Designing a nanobody against mouse alpha-2-HS-glycoprotein

The target is a cystatin fetuin-A-type domain of mouse alpha-2-HS-glycoprotein.

Target sequence: KLCPRCPLLTPFNDTNVVHTVNTALAAFNTQNNGTYFKLVEISRAQNVPLPVSTLVEFVIAATDCTAKEVTDPAKCNLLAEKQHGFCKANLMHNLGGEEVSVACKLF

Starting nanobody binder, numbered sequentially: QLQLVESGGGLVQAGGSMRLSCAASGTLTGYLMGWHRQAPGKQRELVAKILADLTYYDDSVKGRFTISRDNTKNTVYLQMNSLKVEDTAVYYCAALKLGFDSERYWGQGTQVTVSS

Structure prediction before any mutation:
Amino acid sequence: KLCPRCPLLTPFNDTNVVHTVNTALAAFNTQNNGTYFKLVEISRAQNVPLPVSTLVEFVIAATDCTAKEVTDPAKCNLLAEKQHGFCKANLMHNLGGEEVSVACKLF
Amino acid sequence: QLQLVESGGGLVQAGGSMRLSCAASGTLTGYLMGWHRQAPGKQRELVAKILADLTYYDDSVKGRFTISRDNTKNTVYLQMNSLKVEDTAVYYCAALKLGFDSERYWGQGTQVTVSS
């Protein structure tokens, strides 16, 4: 029996995947009023055809920037000795635009 | 369940070099990998860790040890140079699965003995 809700595997460089990770991480950093986190690696990515959405799992790490003060993320350096995180995110497309949900666990 | 097997330990003269290997039973993606060591009568301590290309070293080994990984072989390495007697310990490979149901896995350990 087919699994119509099972995600299809998607390359990590896929445009929807990259957009989803960026959108989710931005949302997490906005909610997290502390250290600014950057992407370390994507560990799972899938485009879902019905309903149209993109599911991602990715690893993040703390930087030497704070989320409220960052103006140029490229100048924020990853800190190996600080917190790491694992995030799951879903970006859904609907008539009103994009809706992102993200949940992260810090270590 | 990720299984880890260390190899490469042994006896070495002070000032010498040694490379430890940690072969994993599966992908290293999503794992924080590390080397810890435990000297006789002491607590196990972190030596180095690696997540993707992001590396960290304890101050006592910085500049002398290098952690690296080969994802095609699912293997993590610890290159140890300029070895000192105080580096003598059992070296353990560790893996922390980064996820909501995270778990930590340990290898059996490999003995490194540095003689003066």

All structures here are computed, so every binding outcome is a prediction rather than a measurement.

1. Problem: Binder Leu32 grazes target His84, and binder Gly99 grazes target Phe86, Lys105 and Phe107. True or false: Leu32 to Thr with Gly99 to Val weakens predicted binding. Solution: True, so the starting design remains the current lead. Val99 packs against target Phe86, but binder Thr29 leaves target Ser43, perhaps because the binder shifts.

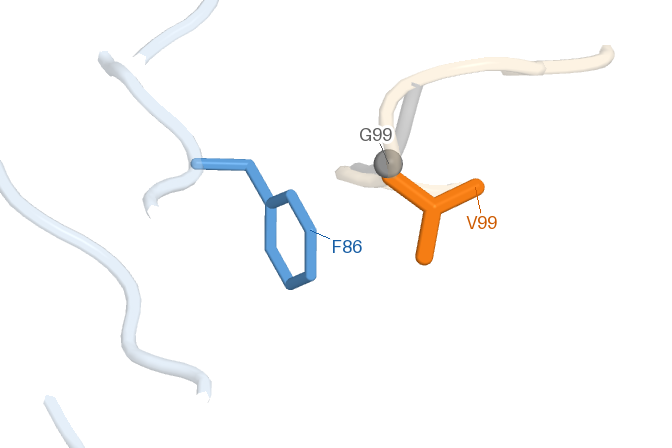
Gly99 to Val beside target Phe86, with the old residue gray, the new orange and the target blue. Here and below, any dashes link polar atoms that lie close in one sampled model; the text follows the consensus of the predictions, so the two can differ.

2. Problem: Binder Gly30 hydrogen-bonds through its backbone to target Glu41, while binder Arg104 has no lasting contact. Could you say whether Gly30 to Ala with Arg104 to Glu favors binding? Solution: Yes, predicted binding improves, making this the current lead. Ala30 keeps the bond and Glu104 finds no steady partner, so contacts do not explain the gain.

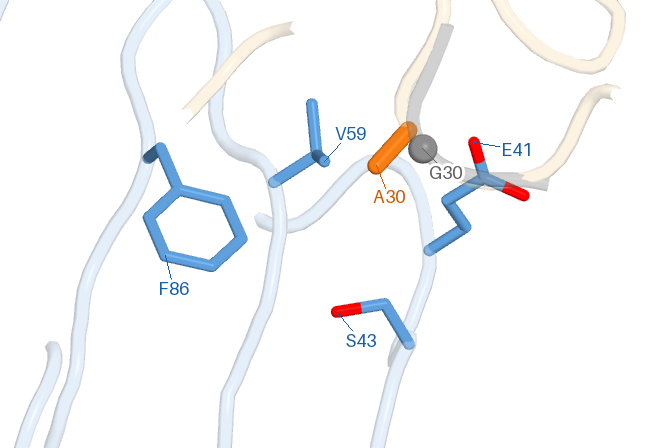
Gly30 to Ala with target Glu41, Ser43, Val59 and Phe86.

3. Problem: Binder Lys49 brushes target Ala80 and His84, and binder Leu54 rests on target Leu78 and Ala80. Binder Phe100 covers target Phe86, Lys88 and Ala103 through Lys105, its backbone bonding to Lys105. Do Lys49 to Gln, Leu54 to Phe and Phe100 to Tyr make binding more or less avid? Solution: Far less avid, by prediction. The candidate cannot be placed reliably, leaving the cause unknown.

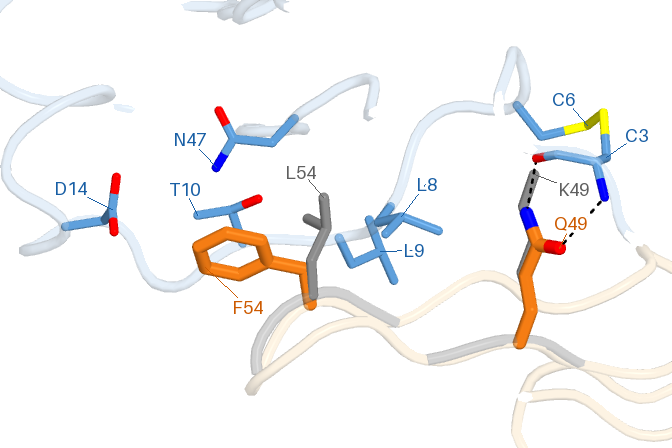
Leu54 to Phe and Lys49 to Gln, with the old binder overlaid on the new pose near target Leu8, Leu9 and Asn47.

4. Problem: Binder Thr29 touches target Ser43, binder Asp53 lacks a steady partner, and binder Gly99 skims the target around Phe86. Do Thr29 to Ile, Asp53 to Gly and Gly99 to Ser hold the target more firmly? Solution: No, about as firmly in the model, so the current lead stays. These positions keep their contacts, and a new hydrogen bond from binder Ser102 to target Lys105 brings no evident benefit.

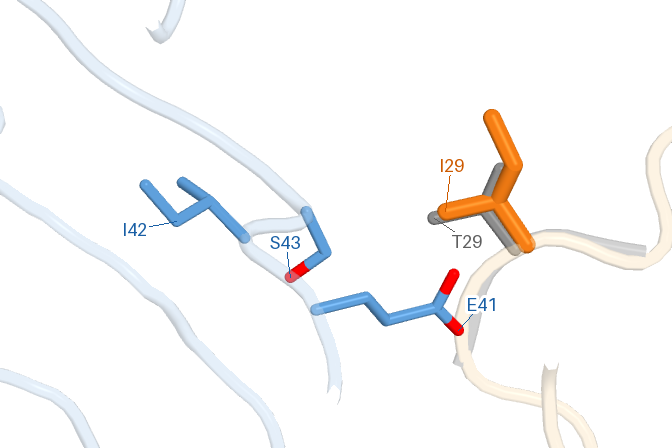
Thr29 to Ile with target Glu41, Ile42 and Ser43.

5. Problem: Binder Thr29 and Ala30 meet target Ser43 and Glu41 respectively, and binder Lys97 grazes target Phe107. True or false: Thr29 to Ile, Ala30 to Ser and Lys97 to Arg weaken predicted binding. Solution: True, greatly. Ser30 adds a hydrogen bond to target Ser43, but binder Leu54 loses target Leu78 and binder Phe100 loses target Lys88. Candidate 4 tolerates Ile29, so suspicion falls on the other mutations.

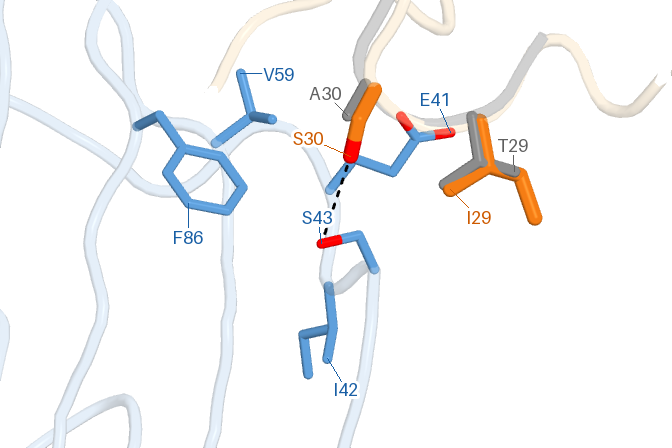
Ala30 to Ser and Thr29 to Ile near target Glu41 and Ser43.

6. Problem: Binder Leu98 lies against target Val59 and Phe107, and binder Lys97 just reaches the latter. Is Lys97 to Met with Leu98 to Met favorable? Solution: No, it is predicted to be unfavorable. Met98 spreads onto target His84, Gly85 and Phe86, but binder Phe100 loses target Lys88. The broader packing may unsettle this loop, CDR3.

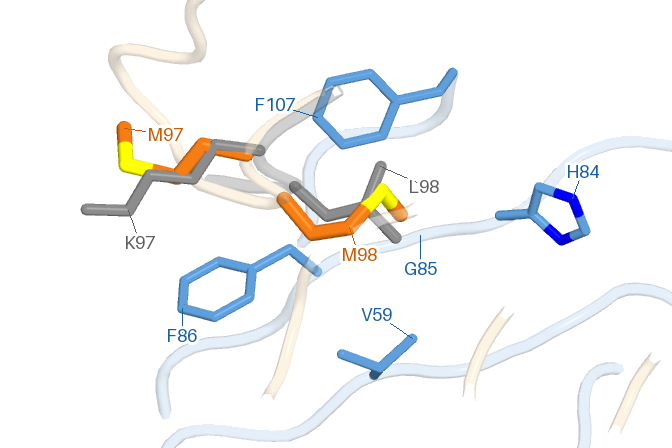
Leu98 to Met and Lys97 to Met near target Val59, His84, Phe86 and Phe107.

7. Problem: Binder Thr29 touches target Ser43, binder Met33 has no stable contact, and binder Gly99 skims target Phe86. With Thr29 to Ile, Met33 to Val and Gly99 to Ser, is binding more or less avid? Solution: Slightly more avid in the model, and this becomes the current lead. Ile29 keeps its contact and Ser99 settles against target Phe86. Val33 has no steady partner, but comparison with candidate 4 suggests an indirect benefit from it or from keeping binder Asp53.

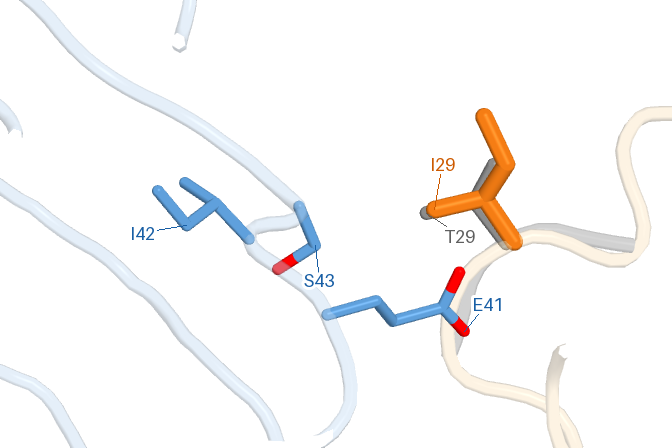
Thr29 to Ile beside target Glu41, Ile42 and Ser43.

8. Problem: Binder Ala30 bonds to target Glu41, and binder Ser99 leans on target Phe86. Does Ala30 to Ser with Ser99 to Gly hold the target more firmly? Solution: No, far less firmly, as computed. Ser30 trades its backbone bond for a hydrogen bond to target Ser43, Gly99 makes only glancing contact, and binder Leu32 and Leu98 lose target His84 and Val59 respectively. Since earlier leads tolerate Gly99, Ser30 is the likelier cause.

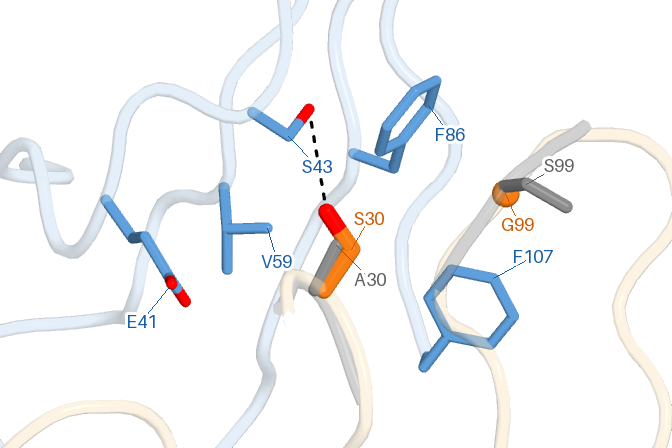
Ala30 to Ser and Ser99 to Gly near target Glu41, Ser43 and Phe86.

9. Problem: Binder Ala30 bonds to target Glu41, and binder Leu54 sits on target loop residues Leu78 and Ala80. True or false: Ala30 to His with Leu54 to Trp weakens predicted binding. Solution: True, by a wide margin. His30 adds contacts with target Glu41 and Ser43, and Trp54 with target Leu79 and His84. Yet binder Ile29, Leu51 and Ala52 each lose a contact, suggesting that the rings displace their neighbors.

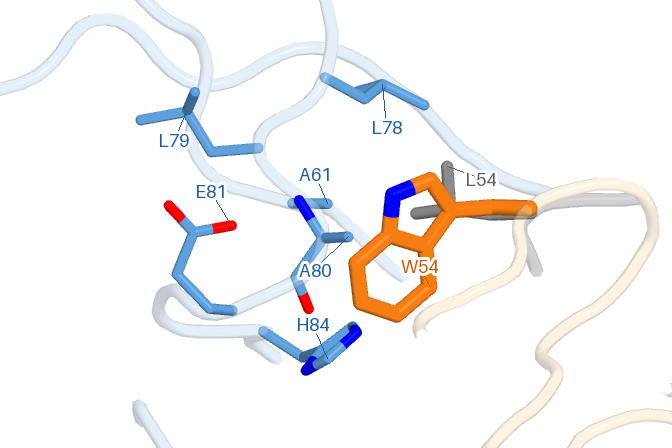
Leu54 to Trp with target Leu78, Leu79, Ala80 and His84.

10. Problem: Binder Ala30 bonds to target Glu41, which binder Ala52 also presses against. Is Ala30 to Gly with Ala52 to Gly favorable? Solution: Yes, slightly, by prediction, and it becomes the current lead. Gly30 keeps the backbone bond, while Gly52 only brushes target Val40 and Glu41. Removing two methyl groups may ease the fit around that glutamate.

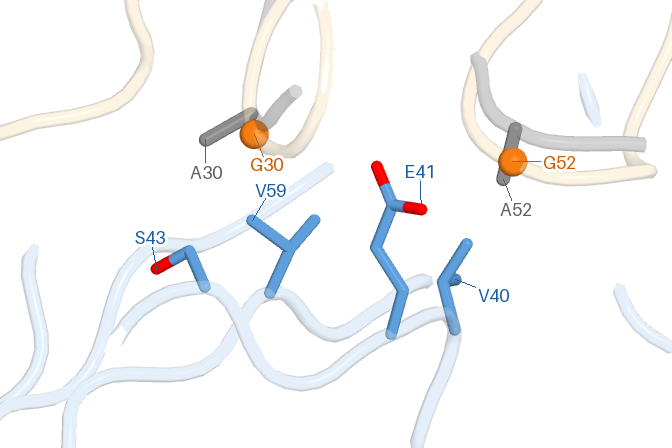
Ala30 to Gly and Ala52 to Gly near target Val40, Glu41 and Ser43.

11. Problem: Binder Ser99 and Ser102 rest on target Phe86 and Phe107 respectively. Does Ser99 to Tyr with Ser102 to Tyr make binding more or less avid? Solution: Much less avid, the model says. Tyr99 hydrogen-bonds to the target backbone at Lys88 and Ala103, but binder Phe100 loses target Phe86 and Ala103, and binder Tyr102 has no lasting contact. The adjacent binder rings probably compete for one patch.

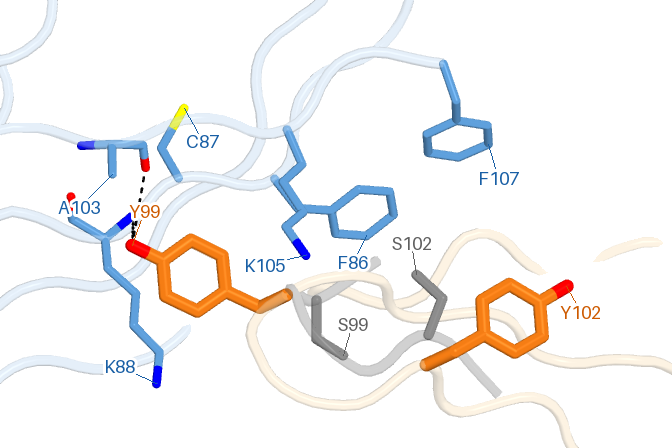
Ser99 to Tyr and Ser102 to Tyr near target Phe86, Lys88, Ala103 and Phe107.

12. Problem: Binder Leu51 nestles among target Val40, Val59 and His84, while binder Lys49 and Gly52 graze the target near Ala80 and Glu41 respectively. Do Lys49 to Gln, Leu51 to Thr and Gly52 to Arg give a firmer hold? Solution: No, a weaker one is predicted. Gln49, Thr51 and Arg52 hydrogen-bond to target Ala80, His84 and Val40 respectively, but Thr51 misses target Val59. These polar bonds may not repay the lost hydrophobic packing.

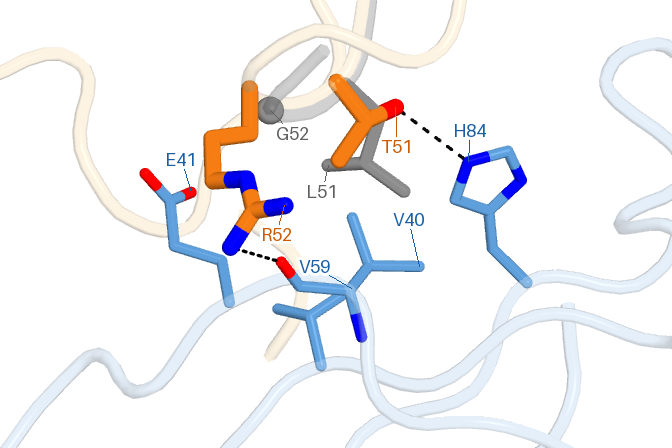
Leu51 to Thr and Gly52 to Arg with target Val40, Glu41, Val59 and His84.

13. Problem: Binder Gly30 bonds to target Glu41, and binder Ser99 touches target Phe86. True or false: Gly30 to Ile with Ser99 to Ile weakens predicted binding. Solution: True, sharply. Ile99 keeps its partner, but Ile30 loses the bond and meets target Val59, which binder Leu98 vacates. Crowding is a plausible cause.

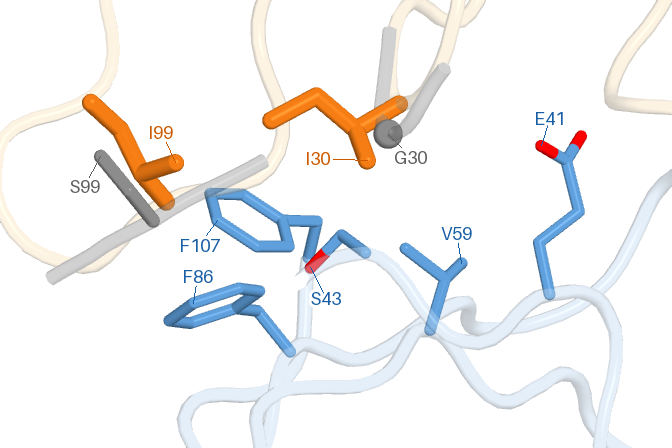
Gly30 to Ile and Ser99 to Ile near target Glu41, Val59 and Phe86.

14. Problem: Binder Thr55 skims target Ala80, and binder Leu98 bridges target Val59 and Phe107. Is Thr55 to Leu with Leu98 to Trp favorable? Solution: No, it is predicted to be very unfavorable. Tryptophan may be too large here, but without a trustworthy pose that remains a guess.

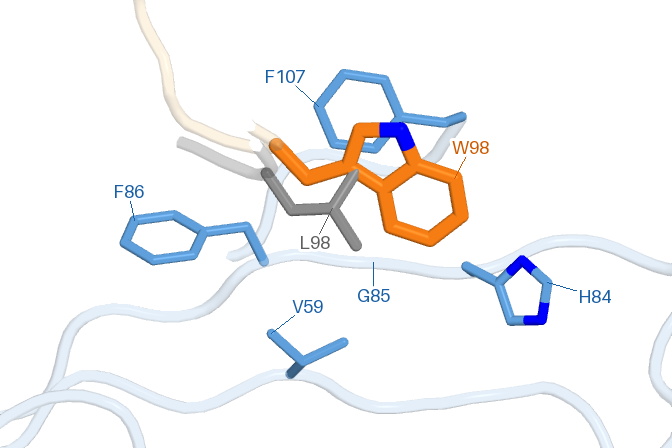
Leu98 to Trp with target Val59, His84, Phe86 and Phe107.

15. Problem: Binder Tyr31 grazes target Glu41, and binder Leu98 contacts target Val59 and Phe107. Does Tyr31 to Asn with Leu98 to Tyr make binding more or less avid? Solution: About equally avid in the model, so the current lead stays. Tyr98 keeps both partners, adds target Phe86 and hydrogen-bonds to target His84, which binder Leu32 releases. Gains and losses may cancel.

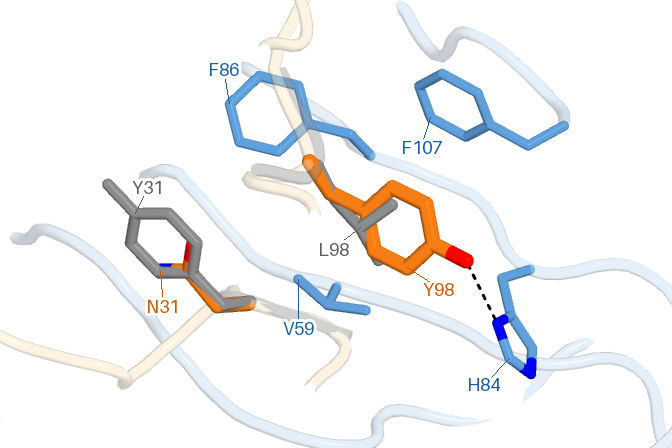
Leu98 to Tyr and Tyr31 to Asn with target Val59, His84, Phe86 and Phe107.

Candidate 10 is the best overall, with a confidently modeled interface and far better predicted binding than the start. It carries Thr29 to Ile, Met33 to Val, Ala52 to Gly, Gly99 to Ser and Arg104 to Glu.

Final sequence: QLQLVESGGGLVQAGGSMRLSCAASGTLIGYLVGWHRQAPGKQRELVAKILGDLTYYDDSVKGRFTISRDNTKNTVYLQMNSLKVEDTAVYYCAALKLSFDSEEYWGQGTQVTVSS

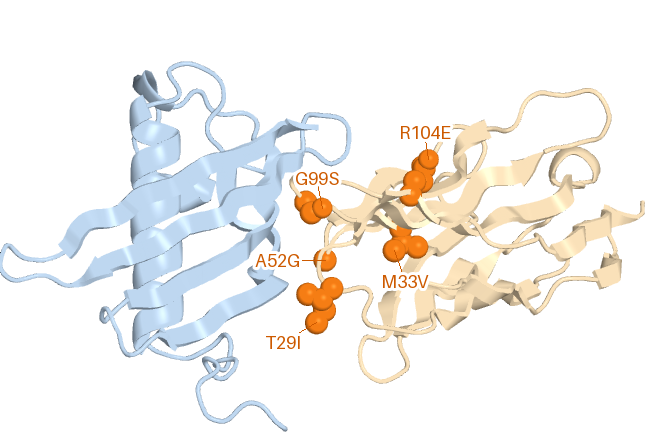
The final complex, with the target pale blue, the binder pale orange and side chains that differ from the start as orange spheres.

The predictions favor hydrophobic side chains against the target's strands: binder Leu51 on target Val40, Val59 and His84, binder Leu98 (or perhaps tyrosine) on target Val59 and Phe107, and binder Phe100 across target Phe86, Lys88 and Ala103 through Lys105. Binder Leu54 and Tyr56 cover the target loop at Leu78, Ala80 and Glu81, binder Ile29 meets target Ser43, and binder framework Arg69 forms a salt bridge with target Glu41.

Between these anchors, the predictions favor small binder residues: glycine or alanine at 30, with its backbone bonded to target Glu41, and serine at 99 and 102. Although no mutation is tested alone, the pattern argues against anything larger at 30, bulk at 99, a polar residue at 51, and new contacts gained by displacing existing ones.